The starting design is a 65-residue helical minibinder that lays its first two helices against a largely helical patch of its target, a type I restriction modification DNA specificity domain-containing protein. All structures here are computed, and every statement about binding comes from a prediction of the interface, not a measurement.

Starting design: SSMTFKEIVKIVLRFVQYFPENGGSPISPSARRKVKRLFERLLSVGADEEELEEKVEEIEEEMEE

Target: MTLKNYKTAKITEVADILGRPKKGTIYPEGCIGIQVSASKGETIYLDYDQEVDSKYVVVRPRGIIPYYLHLIVQRSMPVFLHRYRQGLNISAHDIRHMDITYHLDNEIQAHIALLMRTMEGKKE

A model of the two together, with the target as the first chain:
Amino acid sequence: MTLKNYKTAKITEVADILGRPKKGTIYPEGCIGIQVSASKGETIYLDYDQEVDSKYVVVRPRGIIPYYLHLIVQRSMPVFLHRYRQGLNISAHDIRHMDITYHLDNEIQAHIALLMRTMEGKKE
Amino acid sequence: SSMTFKEIVKIVLRFVQYFPENGGSPISPSARRKVKRLFERLLSVGADEEELEEKVEEIEEEMEE
Repeated sequence: MTLKNYKTAKITEVADILGRPKKGTIYPEGCIGIQVSASKGETIYLDYDQEVDSKYVVVRPRGIIPYYLHLIVQRSMPVFLHRYRQGLNISAHDIRHMDITYHLDNEIQAHIALLMRTMEGKKE
Repeated sequence: SSMTFKEIVKIVLRFVQYFPENGGSPISPSARRKVKRLFERLLSVGADEEELEEKVEEIEEEMEE
């Protein structure tokens, strides 16, 4: 485990972009919603299986701790909005171009996720 | 700087448990800001254990007074 083990990559290396929510579809716990309509860079993390508001694009983490990816996406949003927002909206297609920089070691990801959940007052 | 990352995380978790949101005692706004900055540094890349240890020590001093 080392703090030197990190990379920059497209979000698609560690997530599937599921697109805008389908009406009536339940998305699983661990998915991330990225606001694309009237966006100020809001993101949501699904703490349980639920429907997702149509203003988001749904992203499903893959091979990365889901809550950790949520934190990384939040940190990347200001730069991403600056490059890709057209007026008030982001194209759902453009989510695949998001650059993220993240720790590769799962133990580091888990510790960061635990710290943030604890700071929010949520049990882990 | 003899602290490992795992030891740093353990200490930071104890600080966070003192946040009022977690049922802890009141913590100074300055100490709370320093803990938040340490978390943001942990979330970013490129830090090493020596840098993080120094930040932890600053917070420990603040929590004592």

Along the binder's first helix, Phe5 rests against target Met1, Leu3, Ile108 and His111, while Val9, Val12, Leu13 and Val16 follow the target helix from His111 to Met119. From the second helix, Phe39 meets target Ile112, Leu115, Met116 and Met119, and Leu43 meets target Leu71, Ile72 and Arg75. Val45, in the loop that follows, sits on the target's strands. Residues belong to the binder unless marked as the target's. Each mutant is built on and compared with the baseline, the best design so far.

What happens when proline 20 is changed to arginine and valine 45 to glycine?

Result: Predicted affinity falls sharply, and the mutant has no reliable placement on the target. Pro20, in a loop, has no lasting contact to lose, but Val45 nestles against target Tyr6, Thr101, Tyr102 and His103. Glycine has no side chain to cover that surface, making it the likelier cause, though the two mutations are not separated.

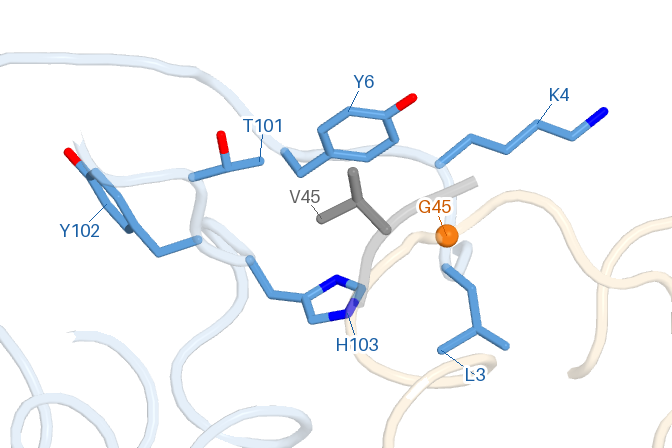
Valine 45 to glycine near target Tyr6, Thr101, Tyr102 and His103, with the old side chain gray, the new residue orange and the target's residues blue. These views use one predicted model apiece and draw its polar contacts as dashes; the description keeps to bonds found in a majority of the models.

How does the design respond to valine 9 to leucine?

Result: Predicted binding is reduced. Val9 touches target His111 and Leu115, whereas Leu9 keeps only His111. Phe5 also loses its contact with target His111, and Ser44 its backbone hydrogen bond to target His103. Both side chains are hydrophobic, so leucine's extra length probably fits poorly between the helices.

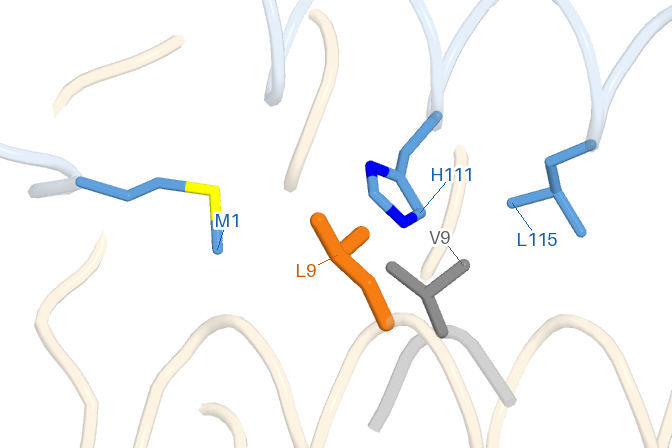
Valine 9 to leucine beside target Met1, His111 and Leu115.

What follows from phenylalanine 5 to arginine together with valine 45 to glycine?

Result: There is a large fall in predicted affinity, and no bound arrangement can be trusted. The mutant gives up both the ring that lies against target Leu3 and Ile108 and the valine on the target's strands. Either loss could be responsible on this evidence.

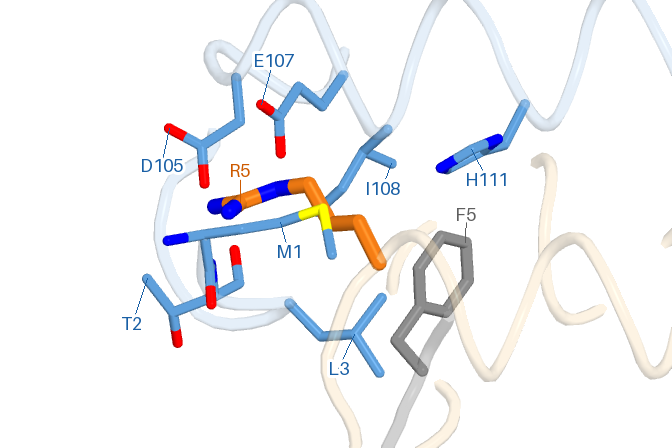
Phenylalanine 5 to arginine, overlaid on the baseline pose, near target Leu3, Asp105, Glu107, Ile108 and His111.

What is the effect of serine 2 to threonine with phenylalanine 15 to isoleucine?

Result: Predicted binding is improved, and both mutations enter the baseline. Neither position 2, in the opening loop, nor position 15, in the first helix, holds a consistent contact with the target before or after. Elsewhere, Glu21 now touches target Glu120. The benefit may be indirect, and it cannot be assigned to either mutation.

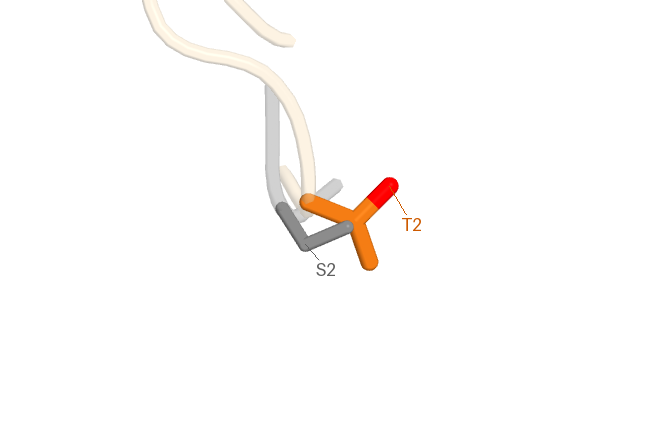
Serine 2 to threonine, with no target residue near enough to draw.

How does a mutant with phenylalanine 5 to methionine and phenylalanine 19 to tyrosine fare?

Result: Its predicted affinity falls steeply. Met5 retains target Leu3, Ile108 and His111 but loses target Met1. In the loop, Phe19 rests on target Met119, while the more polar Tyr19 only grazes target Thr118 and Met119. Lys6, Leu13 and Glu21 also part from target Met1, Leu114 and Glu120, respectively. Packing seems to loosen at both ends of the first helix.

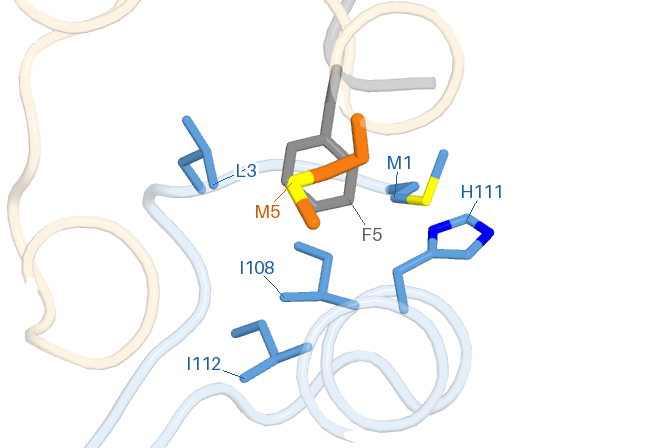
Phenylalanine 5 to methionine among target Met1, Leu3, Ile108, His111 and Ile112.

What comes of changing glutamine 17 to serine and leucine 42 to alanine?

Result: Predicted binding is greatly reduced, leaving the binder's position uncertain. Gln17, in the first helix, merely brushes target Thr118 and Lys123. Leu42, in the second, leans on target Ile112 and makes a backbone hydrogen bond to target His103. Alanine could still form that bond, so lost hydrophobic bulk is a plausible cause, although Ser17 may contribute.

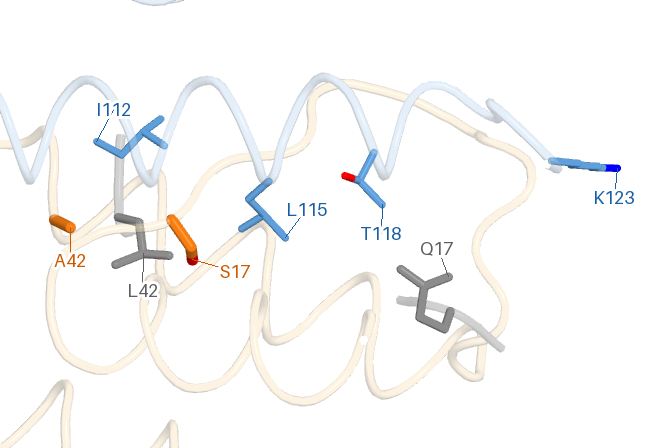
Leucine 42 to alanine and glutamine 17 to serine, with target Ile112, Leu115, Thr118 and Lys123.

What does lysine 34 to alanine do?

Result: Predicted affinity rises, and Ala34 joins the baseline. Neither residue at this second-helix position engages the target steadily, and Leu43 even loses its contact with target Ile72, so the contacts do not explain the gain. Alanine favors helices and may stabilize this one.

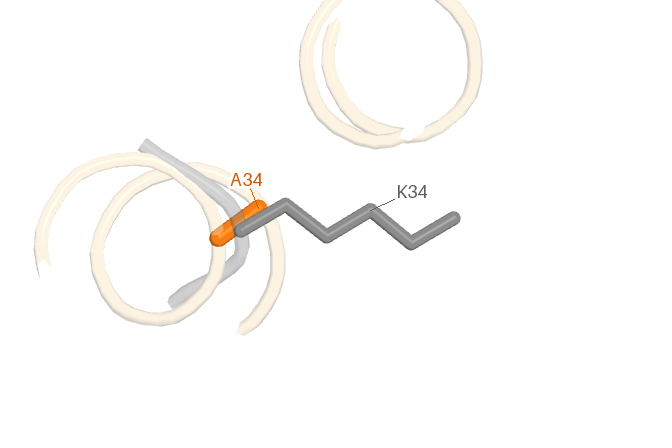
Lysine 34 to alanine, with no target residue within drawing distance.

On this baseline, what is the outcome of phenylalanine 5 to arginine with valine 45 to glycine?

Result: Predicted binding is again much reduced, with no dependable model of the complex. The pair removes the same hydrophobic side chains from the first helix and the loop as before, and Thr2, Ile15 and Ala34 do not compensate.

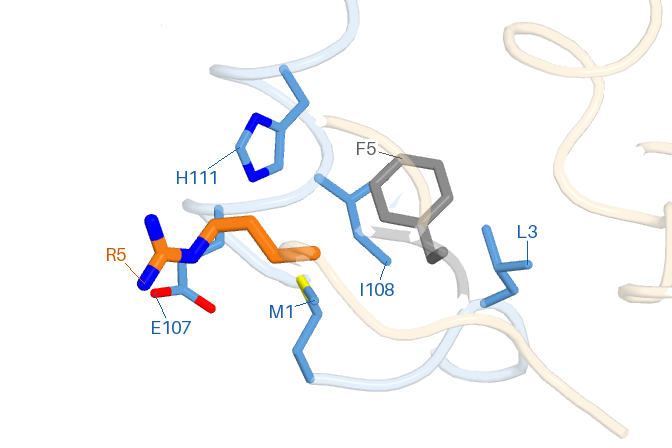
Phenylalanine 5 to arginine, overlaid on the baseline pose, near target Met1, Leu3, Glu107, Ile108 and His111.

How does the same baseline take proline 20 to arginine with valine 45 to glycine?

Result: Predicted affinity falls a long way, and the binder finds no convincing seat. Gly45 has now fared badly with either partner mutation. That points to the packing of Val45 on the target's strands as important, although glycine is never tested alone.

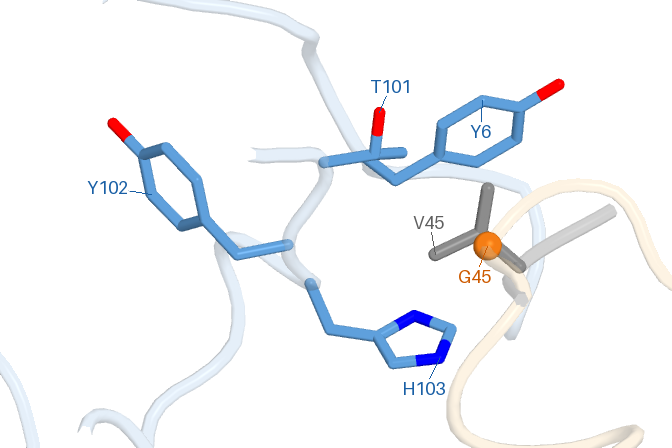
Valine 45 to glycine beside target Tyr6, Thr101, Tyr102 and His103.

What happens with alanine 47 to proline?

Result: Predicted binding is strongly reduced. Either residue at this loop position only skims target Leu3. However, Leu42 loses its backbone hydrogen bond to target His103, and Lys6 and Glu21 separate from target Met1 and Glu120. Proline restricts the backbone and may bend the loop away from a shape that suits the target's strands.

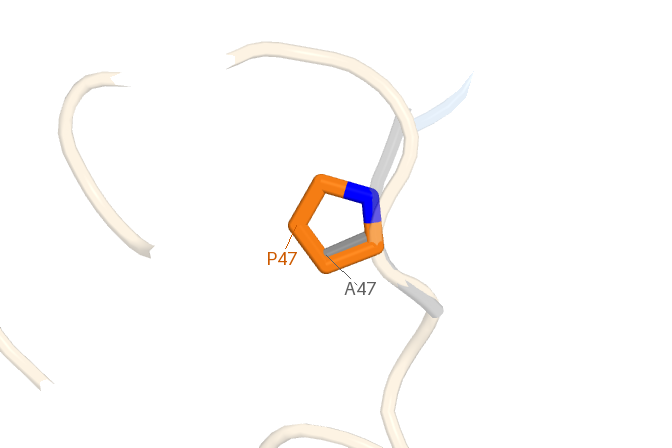
Alanine 47 to proline, with no target residue close enough to show.

What does valine 9 to leucine do now that Thr2, Ile15 and Ala34 are present?

Result: Predicted affinity falls once more. Leu9 keeps target His111 but not Leu115, and Phe5 again comes away from target His111. Leu43 gains target Ile72 and Arg75, and Leu52 gains target Leu3, but these additions apparently fail to offset a poorer fit along the first helix.

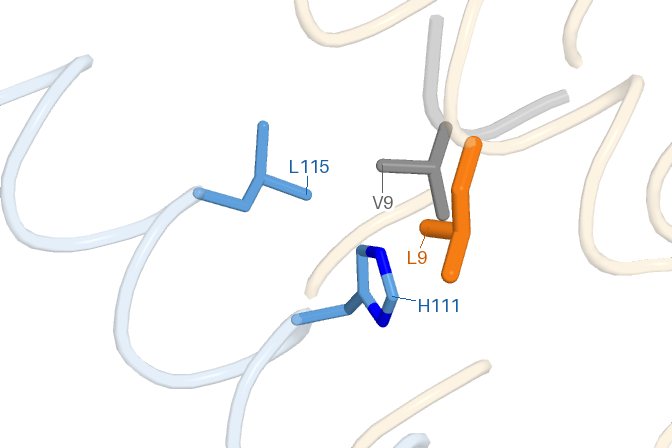
Valine 9 to leucine next to target His111 and Leu115.

How do glutamate 21 to tryptophan and leucine 43 to glutamine affect the design?

Result: The pair greatly reduces predicted binding, and its contacts cannot be modelled with confidence. In the baseline, loop residue Glu21 touches target Glu120, and Leu43 lies on target Leu71. A polar amide is probably a poor partner for that hydrophobic surface, though the bulky tryptophan may also interfere.

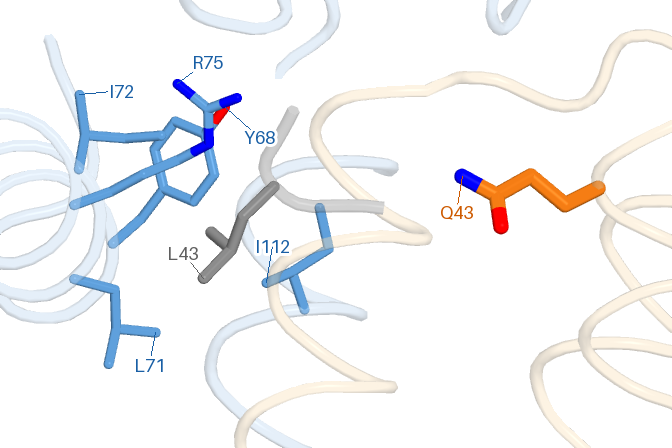
Leucine 43 to glutamine, overlaid on the baseline pose, near target Tyr68, Leu71, Ile72 and Arg75.

What if leucine 43 to glutamine is paired with phenylalanine 39 to tyrosine?

Result: Predicted affinity falls heavily, and no clear binding mode emerges. In the baseline, Phe39 fits against target Leu71, Ile112 and Met116, one helical turn from Leu43. Both mutations bring polar groups to this oily patch, where they would likely shed water without finding hydrogen-bond partners. Their separate shares are unknown.

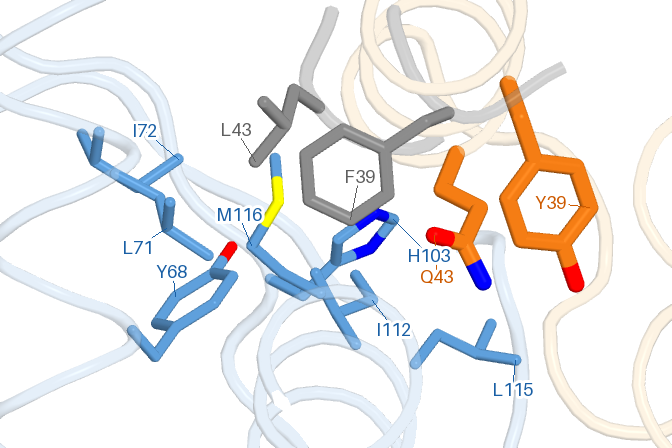
Leucine 43 to glutamine and phenylalanine 39 to tyrosine, overlaid on the baseline pose, near target Leu71, Ile72, Ile112, Leu115 and Met116.

What follows from phenylalanine 5 to arginine together with leucine 52 to valine?

Result: Predicted binding is improved, and both mutations pass into the baseline. Arg5 leaves target Met1, Leu3 and His111, keeps target Ile108, and forms salt bridges with target Asp105 and Glu107. Arginine suits such a spot because its hydrocarbon stem can pack while its positive tip reaches acidic groups. In the third helix, the faint contact of Leu52 with target Leu3 disappears with valine.

The binder also shifts. Ile8 meets target Ile108, and Val12 and Leu13 meet target His111, while Lys6, Val9 and Leu13 release target Met1, Leu115 and Leu114, respectively. The salt bridges are an appealing explanation, but a role for Val52 cannot be excluded. Since Arg5 is accommodated here, Gly45 looks the likelier problem in their earlier pairings.

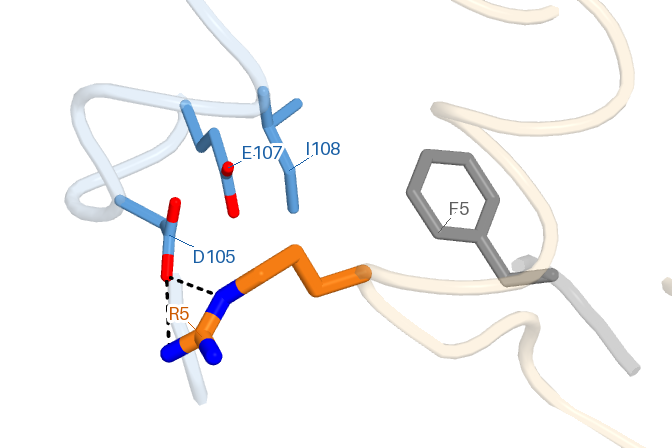
Phenylalanine 5 to arginine, with the two binders superimposed, beside target Asp105, Glu107 and Ile108.

What is the effect of lysine 10 to glutamate with arginine 41 to glutamine?

Result: Predicted affinity falls far below the baseline's. These positions, in the first and second helices, have no persistent target contact in either form. Phe39 loses target Met119 and Lys36 picks it up, which hardly explains so large an effect. The binder becomes more negative, which might disturb its helices or its longer-range attraction to the target.

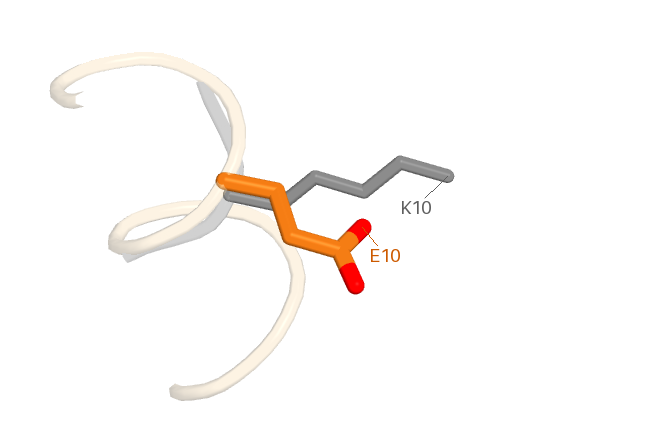
Lysine 10 to glutamate, with no target residue near enough to appear.

How does the design respond to valine 9 to leucine with leucine 13 to glutamate?

Result: Predicted binding is severely reduced. Both original side chains rest on target His111. Leu9 keeps that contact and adds target Glu107 and Ile108, while Glu13 stays against target His111 and hydrogen-bonds to it. Arg5 and Ile8, however, lose target Ile108 and touch target Thr2 and Leu3 instead, and Val16 gains target Leu114. Leucine may displace its neighbors, and partly burying glutamate may cost more than its hydrogen bond returns.

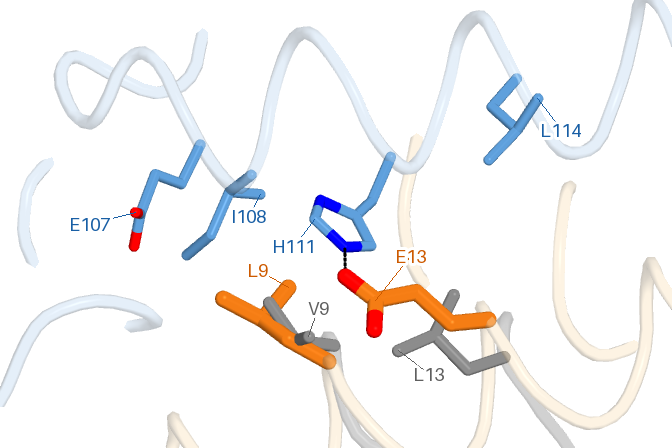
Valine 9 to leucine and leucine 13 to glutamate, with target Glu107, Ile108, His111 and Leu114.

What happens when valine 9 to leucine comes with valine 12 to isoleucine?

Result: A large fall in predicted affinity follows, and the mutant cannot be placed reliably. In the baseline, both valines lie against target His111, and Val12 also touches target Leu115. Enlarging both may crowd the meeting of the helices, although the effect of Ile12 alone is unknown.

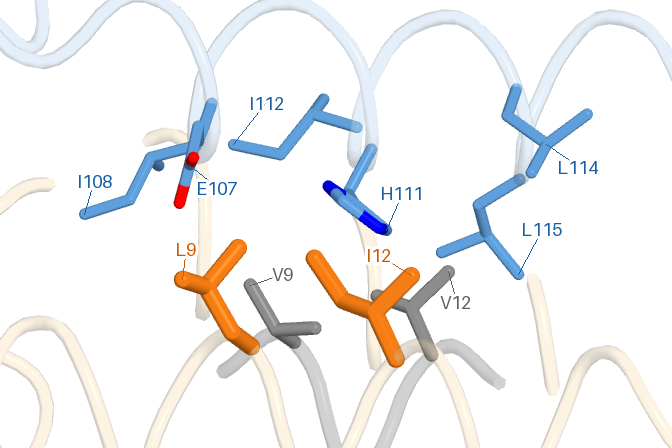
Valine 12 to isoleucine and valine 9 to leucine, near target Ile108, His111, Ile112 and Leu115.

The best design overall carries serine 2 to threonine, phenylalanine 5 to arginine, phenylalanine 15 to isoleucine, lysine 34 to alanine and leucine 52 to valine. Its predicted binding is greatly improved over the start, and its interface is modelled with confidence.

Final design: STMTRKEIVKIVLRIVQYFPENGGSPISPSARRAVKRLFERLLSVGADEEEVEEKVEEIEEEMEE

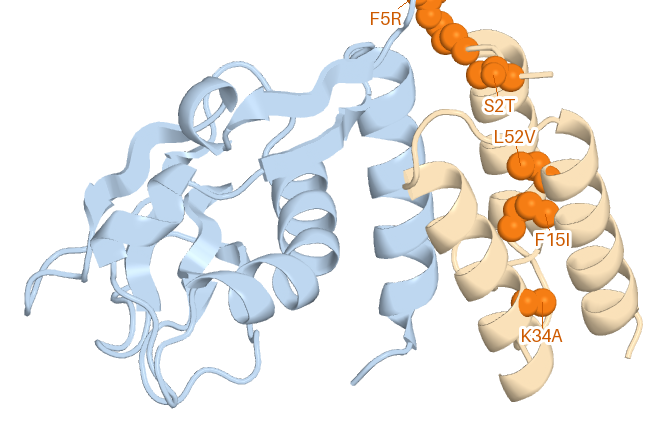
The whole final complex, with the target pale blue, the binder pale orange and the side chains that differ from the start as orange spheres.

Against this target, the predictions favor a hydrophobic binding face with polar contacts at its edges. On the first helix, Ile8, Val9, Val12, Leu13 and Val16 track the target helix from Ile108 to Thr118, with compact valine preferred to leucine at position 9. Phe19 and Val35 cover target Met119. The second helix appears to need large nonpolar side chains, Phe39, Leu42 and Leu43, over the patch around target Leu71 and Ile112, and the next loop a hydrophobic one, Val45, on the target's strands. At the edges, Arg5, favored in combination with Val52, pairs with target Asp105 and Glu107. Hydrogen bonds join Arg32 to the backbone of target Met119, the Leu42 backbone to target His103, and Ser44 to target Arg75.

The predictions disfavor leucine at 9 and proline at 47 individually. From paired mutations, and so less certainly, they argue against glycine at 45, polar groups at 19, 39 and 43, alanine at 42, extra bulk at 12, and glutamate at 10 or 13. They also favor keeping Thr2, Ile15 and Ala34, even though these lie outside the contact surface.